# Side-chain replacements in a nanobody against a SnoaL-like protein

The target is a SnoaL-like domain-containing protein from Actinomycetes, possibly a single domain of it. Its binding site spans β-strands and neighboring loops, with a mix of charged, polar and hydrophobic side chains.

Target sequence: MATELTLTQTEEIRRLFALFSHVFDNGEVDALDQVFAADGAIELARTGSVFQGLDAIRKFNLSLGEHSPDHHTVDTVLSVDEDGTVRGRSRYLAILPDGSLHNGDYFDVLVHTEAGWRIAYRRSVPRYPLAGLH

Starting nanobody (VHH) sequence: EVQLVESGGGLVQPGGSLRLSCTASGMINKILGMGWYRQAPGNQRELAATIADDGMTDYADSVKGRFTISRDKNTVYLQMNSLKPEDTAVYYCHLRILRGVRGVAIYWGQGTQVTVSS

In silico complex, binder last:
Amino acid sequence: MATELTLTQTEEIRRLFALFSHVFDNGEVDALDQVFAADGAIELARTGSVFQGLDAIRKFNLSLGEHSPDHHTVDTVLSVDEDGTVRGRSRYLAILPDGSLHNGDYFDVLVHTEAGWRIAYRRSVPRYPLAGLH
Amino acid sequence: EVQLVESGGGLVQPGGSLRLSCTASGMINKILGMGWYRQAPGNQRELAATIADDGMTDYADSVKGRFTISRDKNTVYLQMNSLKPEDTAVYYCHLRILRGVRGVAIYWGQGTQVTVSS
């Protein structure tokens, strides 16, 4: 491997994922530019929905309402492709306002901007509960 | 500019097979993934299959075991076997490319009709 992540870079990306939860779950939509790249995207595998760009991501976040789920990102594995592309694979745990639990996987592409690390692409793939999948 | 050219749709009887293809051309930096979404009349567009640039695939539950996605460079293929009337839809090619530190760009094909009917 010509390029690998340092411990500092790894910690910075883990902090980015923690910031996602604080910003997104609290509805702090003006701060989503600290989490996502300017042309970043979220894809929800369950519905096939794609939210491209900060405006679309902000609208998606607002659409979840005052009591959106709390997300906890865990079990993160980072890798660097041969061409330098940085990827993350994480488990998320979502706690809904009624106390129910959902989990799934994030498949992320990360980029390093002048302002730090950002999520360029997040594919969210639900796991449990299976009964809610379409 | 990026263009997606789809082919391979058509009319087929239940139990039959079709193979869709989609070729991406133009100003393409790094393909992050390609795939197929489908939309039946009156429904929302839904995932059928996707393949990432590292080869990881994902399928809708409704097509697992019957559809196989593959990619050769800028062309993605969807082999659709054991087709059912419920597979009737317009199938849209989907392309994700990395646009540097600004993020990604997502492109859609014009769609190709697949009709499964006796």

Numbering runs sequentially along each chain and follows no antibody scheme. All structures and outcomes are computed rather than measured, with each effect drawn from a comparison of predicted interfaces. Every variant is made from the best design so far and judged against it.

## D58→R

In CDR2, binder D58 forms a salt bridge with target R123. Is D58→R predicted to help or harm binding?

It harms predicted binding greatly and is dropped. R58 lies against target A45 and R46 and hydrogen-bonds to their backbone, while the pose shifts and binder D54 pairs with target R123. A long, positive side chain may be hard to accommodate near the target's arginines.

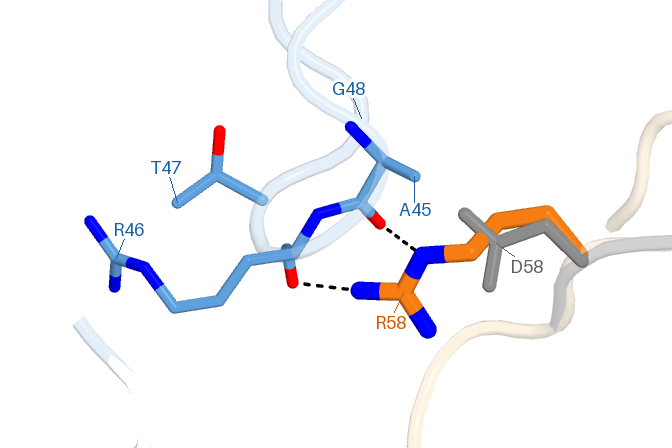
D58→R near target A45, R46, T47 and G48, with the old binder laid onto the new pose, the old side chain gray, the new one orange and target residues blue. Throughout, dashed lines are the polar contacts of just the one model drawn; the description keeps to bonds found in a majority of the models.

## K30→N + A105→K

Binder K30, in CDR1, makes a salt bridge with target D83 and a hydrogen bond to T85, close to the like-charged R87. Binder A105, in CDR3, only grazes target Q52. What is the expected outcome of K30→N + A105→K?

Binding probably diminishes, so the starting design stays. N30 keeps only faint contact with target D83, and K105 is as marginal as the alanine. Losing the lysine's polar contacts is the likely cost, although neither replacement is tested alone.

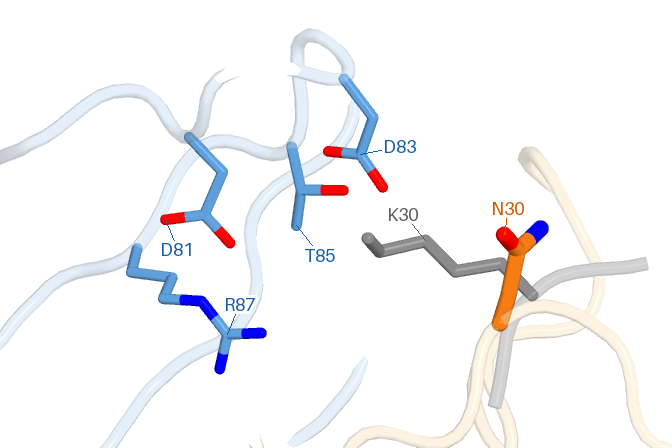
K30→N beside target D81, D83, T85 and R87.

## I106→L

Binder I106, in CDR3, rests on target V50. Does the I106→L variant gain or lose predicted affinity?

There is no real gain or loss, and isoleucine stays. L106 touches target Q52 as well as V50, which suggests that this spot accepts either aliphatic shape.

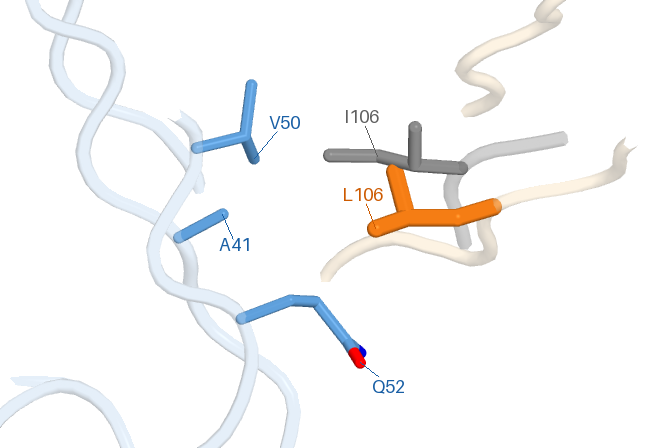
I106→L with target A41, V50 and Q52.

## T50→I + M56→L

In CDR2, binder T50 brushes target R123, and binder M56 sits against target F107. Does T50→I + M56→L help or harm modelled binding?

Neither, really, and the pair is set aside. I50 only skims target E43, while L56 keeps the contact with F107. Leucine seems to offer the aromatic ring much the same nonpolar surface as methionine.

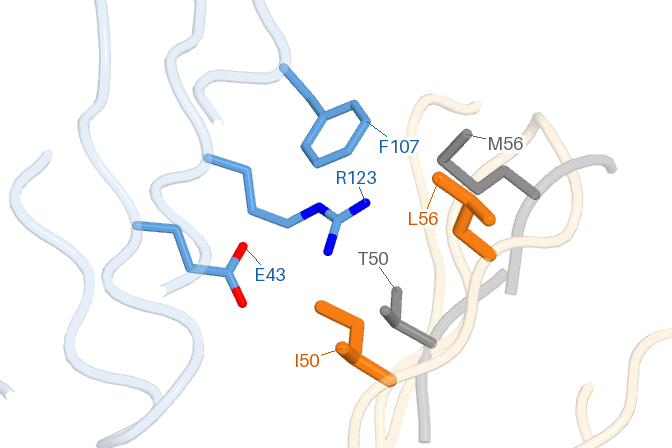
T50→I + M56→L near target E43, F107 and R123.

## M56→W

Binder M56 still leans on target F107. What should be expected from M56→W?

Binding is probably unchanged, so methionine remains. W56 meets the same phenylalanine and finds no further partner. This position appears to tolerate hydrophobic side chains of quite different sizes without rewarding bulk.

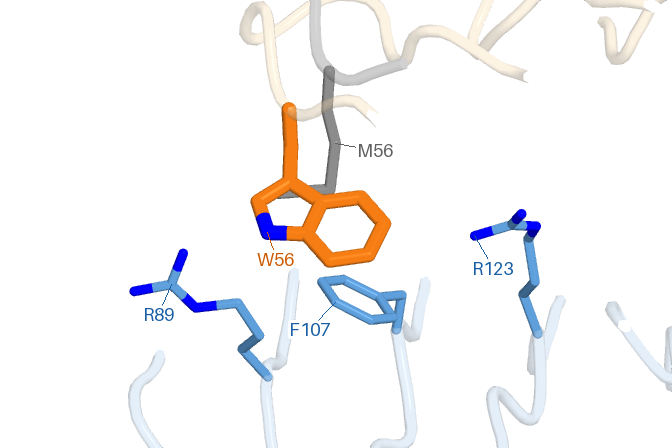
M56→W with target R89, F107 and R123.

## V101→E

Binder V101, in CDR3, makes glancing contact with target A37, V111, H112 and T113. Does predicted affinity rise or fall with V101→E?

It rises, and this variant becomes the best design so far. E101 has no steady target partner in this model, and binder R102 loses its packing against target D39. The contacts do not explain the gain.

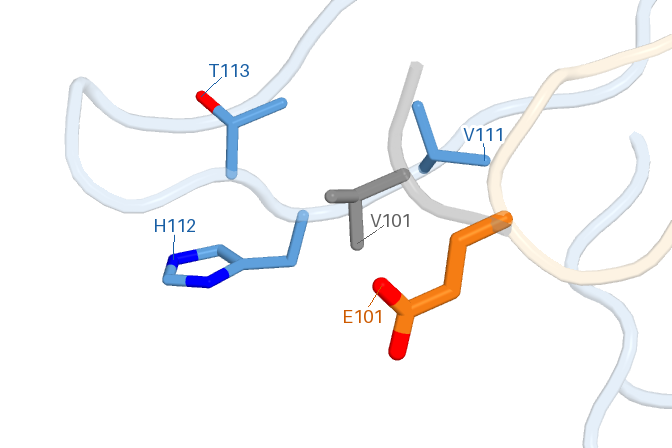
V101→E near target V111, H112 and T113.

## D53→N

Binder D53, in CDR2, forms a salt bridge with target R87. Is D53→N predicted to help or harm?

It harms predicted binding severely, and aspartate stays. N53 still hydrogen-bonds to target R87, but the pose shifts and binder K30 loses its salt bridges to target D81 and D83. Asparagine is nearly the same size as aspartate, so the missing charge is the likely cause.

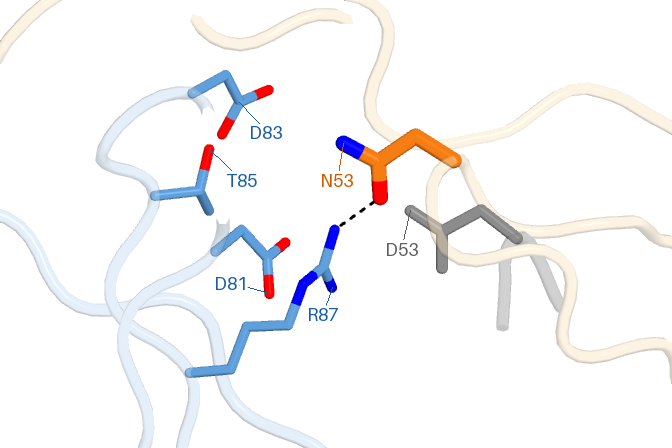
D53→N beside target D81, D83, T85 and R87.

## V104→Y

The side chain of binder V104, in CDR3, lies against target Y121. What is the expected effect of V104→Y?

Binding is probably much weaker, and the replacement is discarded. Y104 keeps the contact with target Y121, reaches A41 and hydrogen-bonds to E43. These contacts do not account for the loss, though a large, rigid ring may fit poorly where valine sits.

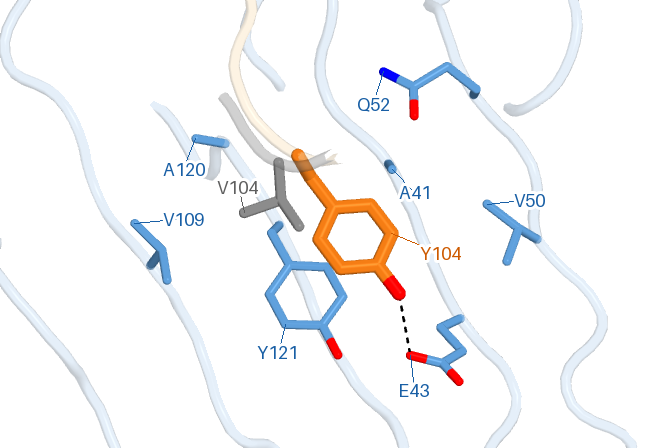
V104→Y among target A41, E43, V50, Q52 and Y121.

## D58→N

In the model of the best design so far, which carries E101, binder D58 only grazes target V125. Does D58→N gain or lose predicted affinity?

It gains, and N58 is carried forward. The asparagine settles against target A45 and hydrogen-bonds to its backbone. The pose shifts, with binder framework residue Y37 moving its hydrogen bond from the backbone of target A45 to that of G48.

Arginine also reaches A45 from this position yet fares badly, so the benefit plausibly lies in doing so with a compact, neutral side chain. The comparison is imperfect, since the arginine variant lacks E101.

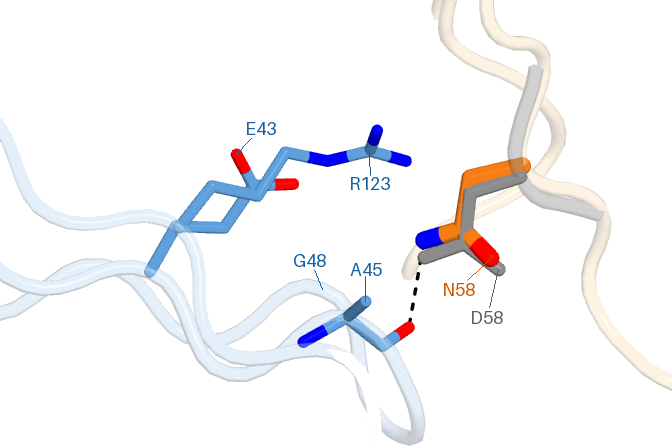
D58→N near target E43, A45, G48 and R123, with the old binder laid onto the new pose.

## L32→F + L98→M

Binder L32, in CDR1, contacts target Y121, and binder L98, in CDR3, contacts target V109. Does L32→F + L98→M help or harm computed binding?

It harms it by a wide margin, so both leucines stay. F32 sits on target T85 and V109 instead of Y121, and M98 only skims V109, V111 and A120. The ring may crowd its neighbor off the hydrophobic patch, but either replacement could be responsible.

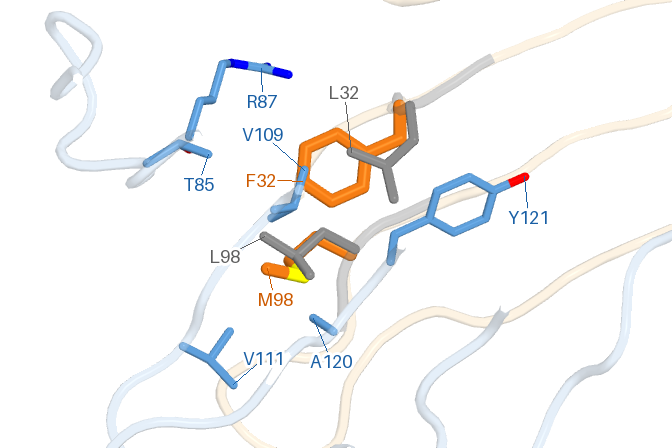
L32→F + L98→M with target T85, V109, V111, A120 and Y121.

## E101→A

In the current pose, binder E101 rests against target T113. What outcome is expected from E101→A?

Binding probably stays about the same, and glutamate is retained. A101 touches target T113 too. The negative charge therefore seems dispensable here, which cautions against reading the earlier V101→E gain as electrostatic.

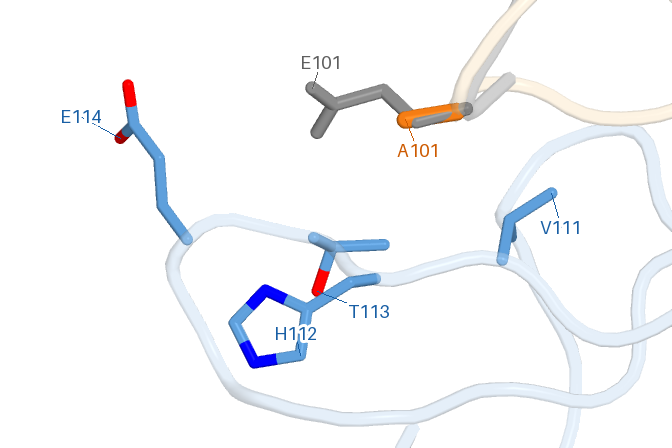
E101→A beside target V111, H112, T113 and E114.

## D53→R

Binder D53 remains paired with target R87. Does the D53→R variant gain or lose modelled affinity?

It loses and is not kept. R53 forms salt bridges with target D81 and D83 but sits near the positive R87, and binder K30 loses its own bridges to those aspartates. The arginine apparently takes over the lysine's partners while giving up the pairing with R87. Together with D53→N, this points to a preference for negative charge here.

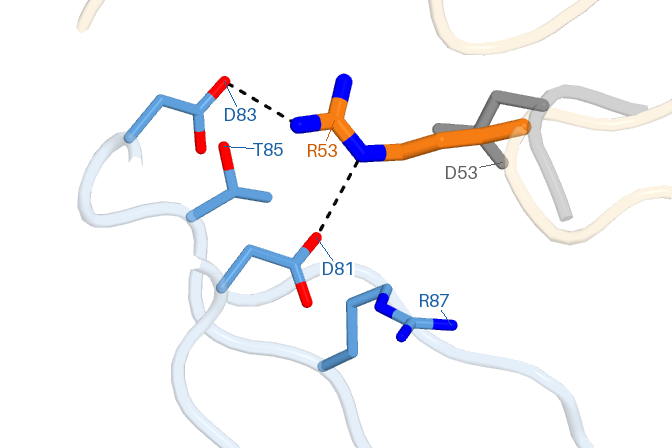
D53→R with target D81, D83, T85 and R87.

## R96→I + V104→I

Binder R96, in CDR3, forms a salt bridge with target E43 and both touches and hydrogen-bonds to Y121. Binder V104 contacts target A41 and Y121, with backbone hydrogen bonds to D39 and Q52. Is R96→I + V104→I predicted to help or harm?

It helps predicted binding, and both replacements join the best design so far. I96 keeps the packing on target Y121 without the arginine's polar bonds. I104 preserves the valine's contacts and adds packing against target Q52. A snugger nonpolar fit around Y121 may be the reason, though the credit cannot be assigned to either replacement.

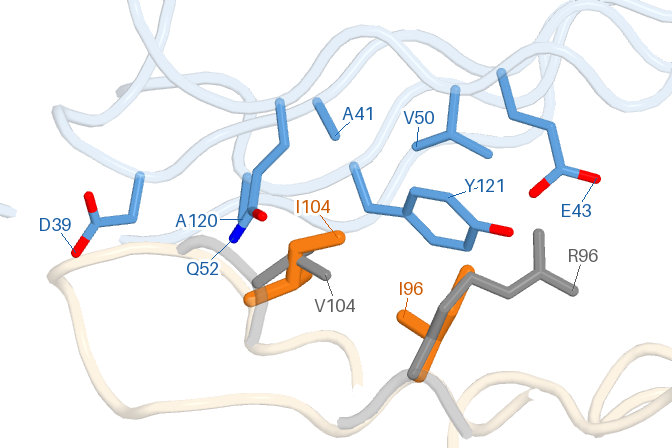
R96→I + V104→I among target D39, A41, E43, Q52 and Y121.

## R102→H

Binder R102, in CDR3, holds target D39 through a salt bridge and a backbone-to-backbone hydrogen bond. What is the expected result of R102→H?

Binding is probably unchanged, and arginine stays. H102 gives up the salt bridge but keeps the backbone bond, suggesting that this charge pair contributes little.

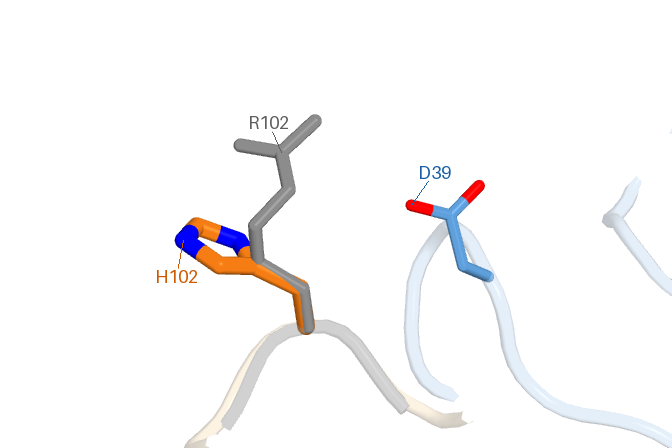
R102→H beside target D39.

## A52→L + G100→R

Binder A52, in CDR2, lightly touches target R123, and binder G100, in CDR3, just reaches target V111. Does predicted affinity rise or fall with A52→L + G100→R?

It falls, and neither replacement is kept. L52 presses against target Y121 and R123, while R100 remains at the fringe of V111. The contacts give no clear explanation, though crowding by leucine or the loss of glycine's flexibility could contribute.

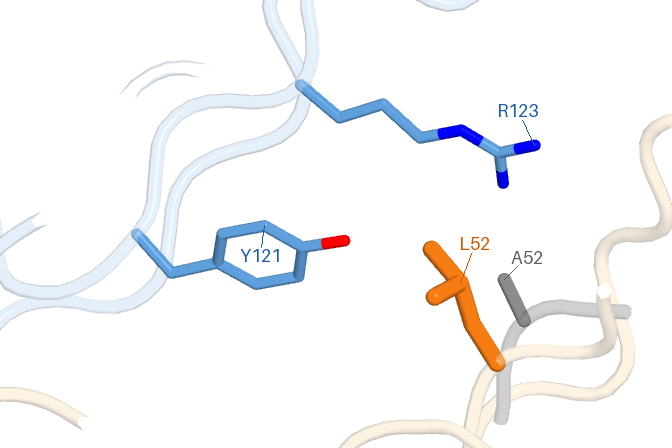
A52→L near target Y121 and R123.

## G103→L

Binder G103, in CDR3, passes lightly by target A37, D39, G40 and A120. Does G103→L help or harm modelled binding?

It harms it greatly, so glycine stays. L103 lies against target D39, and the adjacent binder R102 loses its backbone hydrogen bond to that residue. Glycine probably lets the two backbones approach in a way that leucine disrupts.

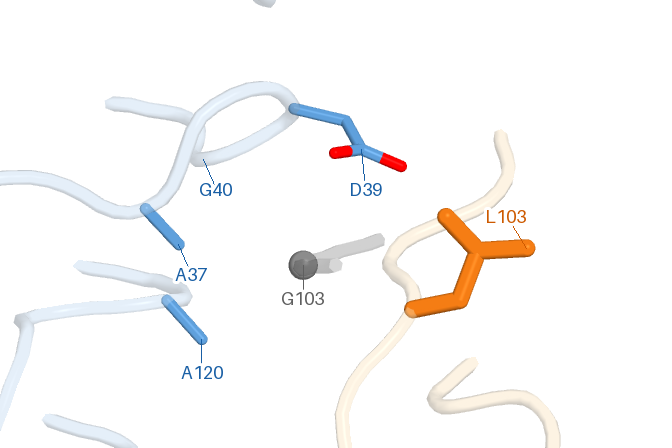
G103→L with target A37, D39, G40 and A120.

## The resulting design

The best design overall carries D58→N + R96→I + V101→E + V104→I. Its predicted binding is far better than that of the starting design, and its interface is modelled with confidence.

Final sequence: EVQLVESGGGLVQPGGSLRLSCTASGMINKILGMGWYRQAPGNQRELAATIADDGMTNYADSVKGRFTISRDKNTVYLQMNSLKPEDTAVYYCHLIILRGERGIAIYWGQGTQVTVSS

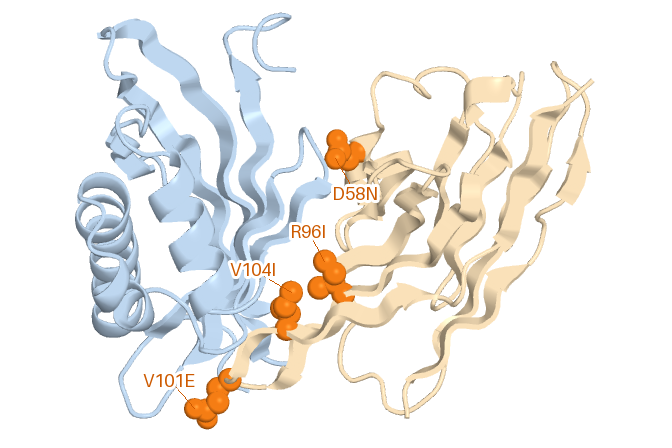
The whole final complex, with the target pale blue, the binder pale orange and the side chains that differ from the start as orange spheres.

## What this target wants from a binder

The predictions favor aliphatic side chains over target V109 and Y121, supplied by binder L32, I96, L98 and I104. Variants with an aromatic ring at binder position 32 or 104 fare much worse, although only the latter is tested alone.

At the charged patch, they favor an acid at binder position 53 facing target R87, and probably a lysine at position 30 facing target D81 and D83. Binder position 58 does best with a compact, neutral amide that bonds to the backbone of target A45. In CDR3, binder positions 102 and 104 make backbone hydrogen bonds to target D39, and glycine is favored between them.

There is more freedom at binder positions 56 and 106, which accept other hydrophobic residues, and at 101 and 102, where charge appears optional. The changes to avoid, on these predictions, are neutralizing or reversing binder D53, placing arginine at 58, adding bulk at 103, and enlarging 52 and 100 together.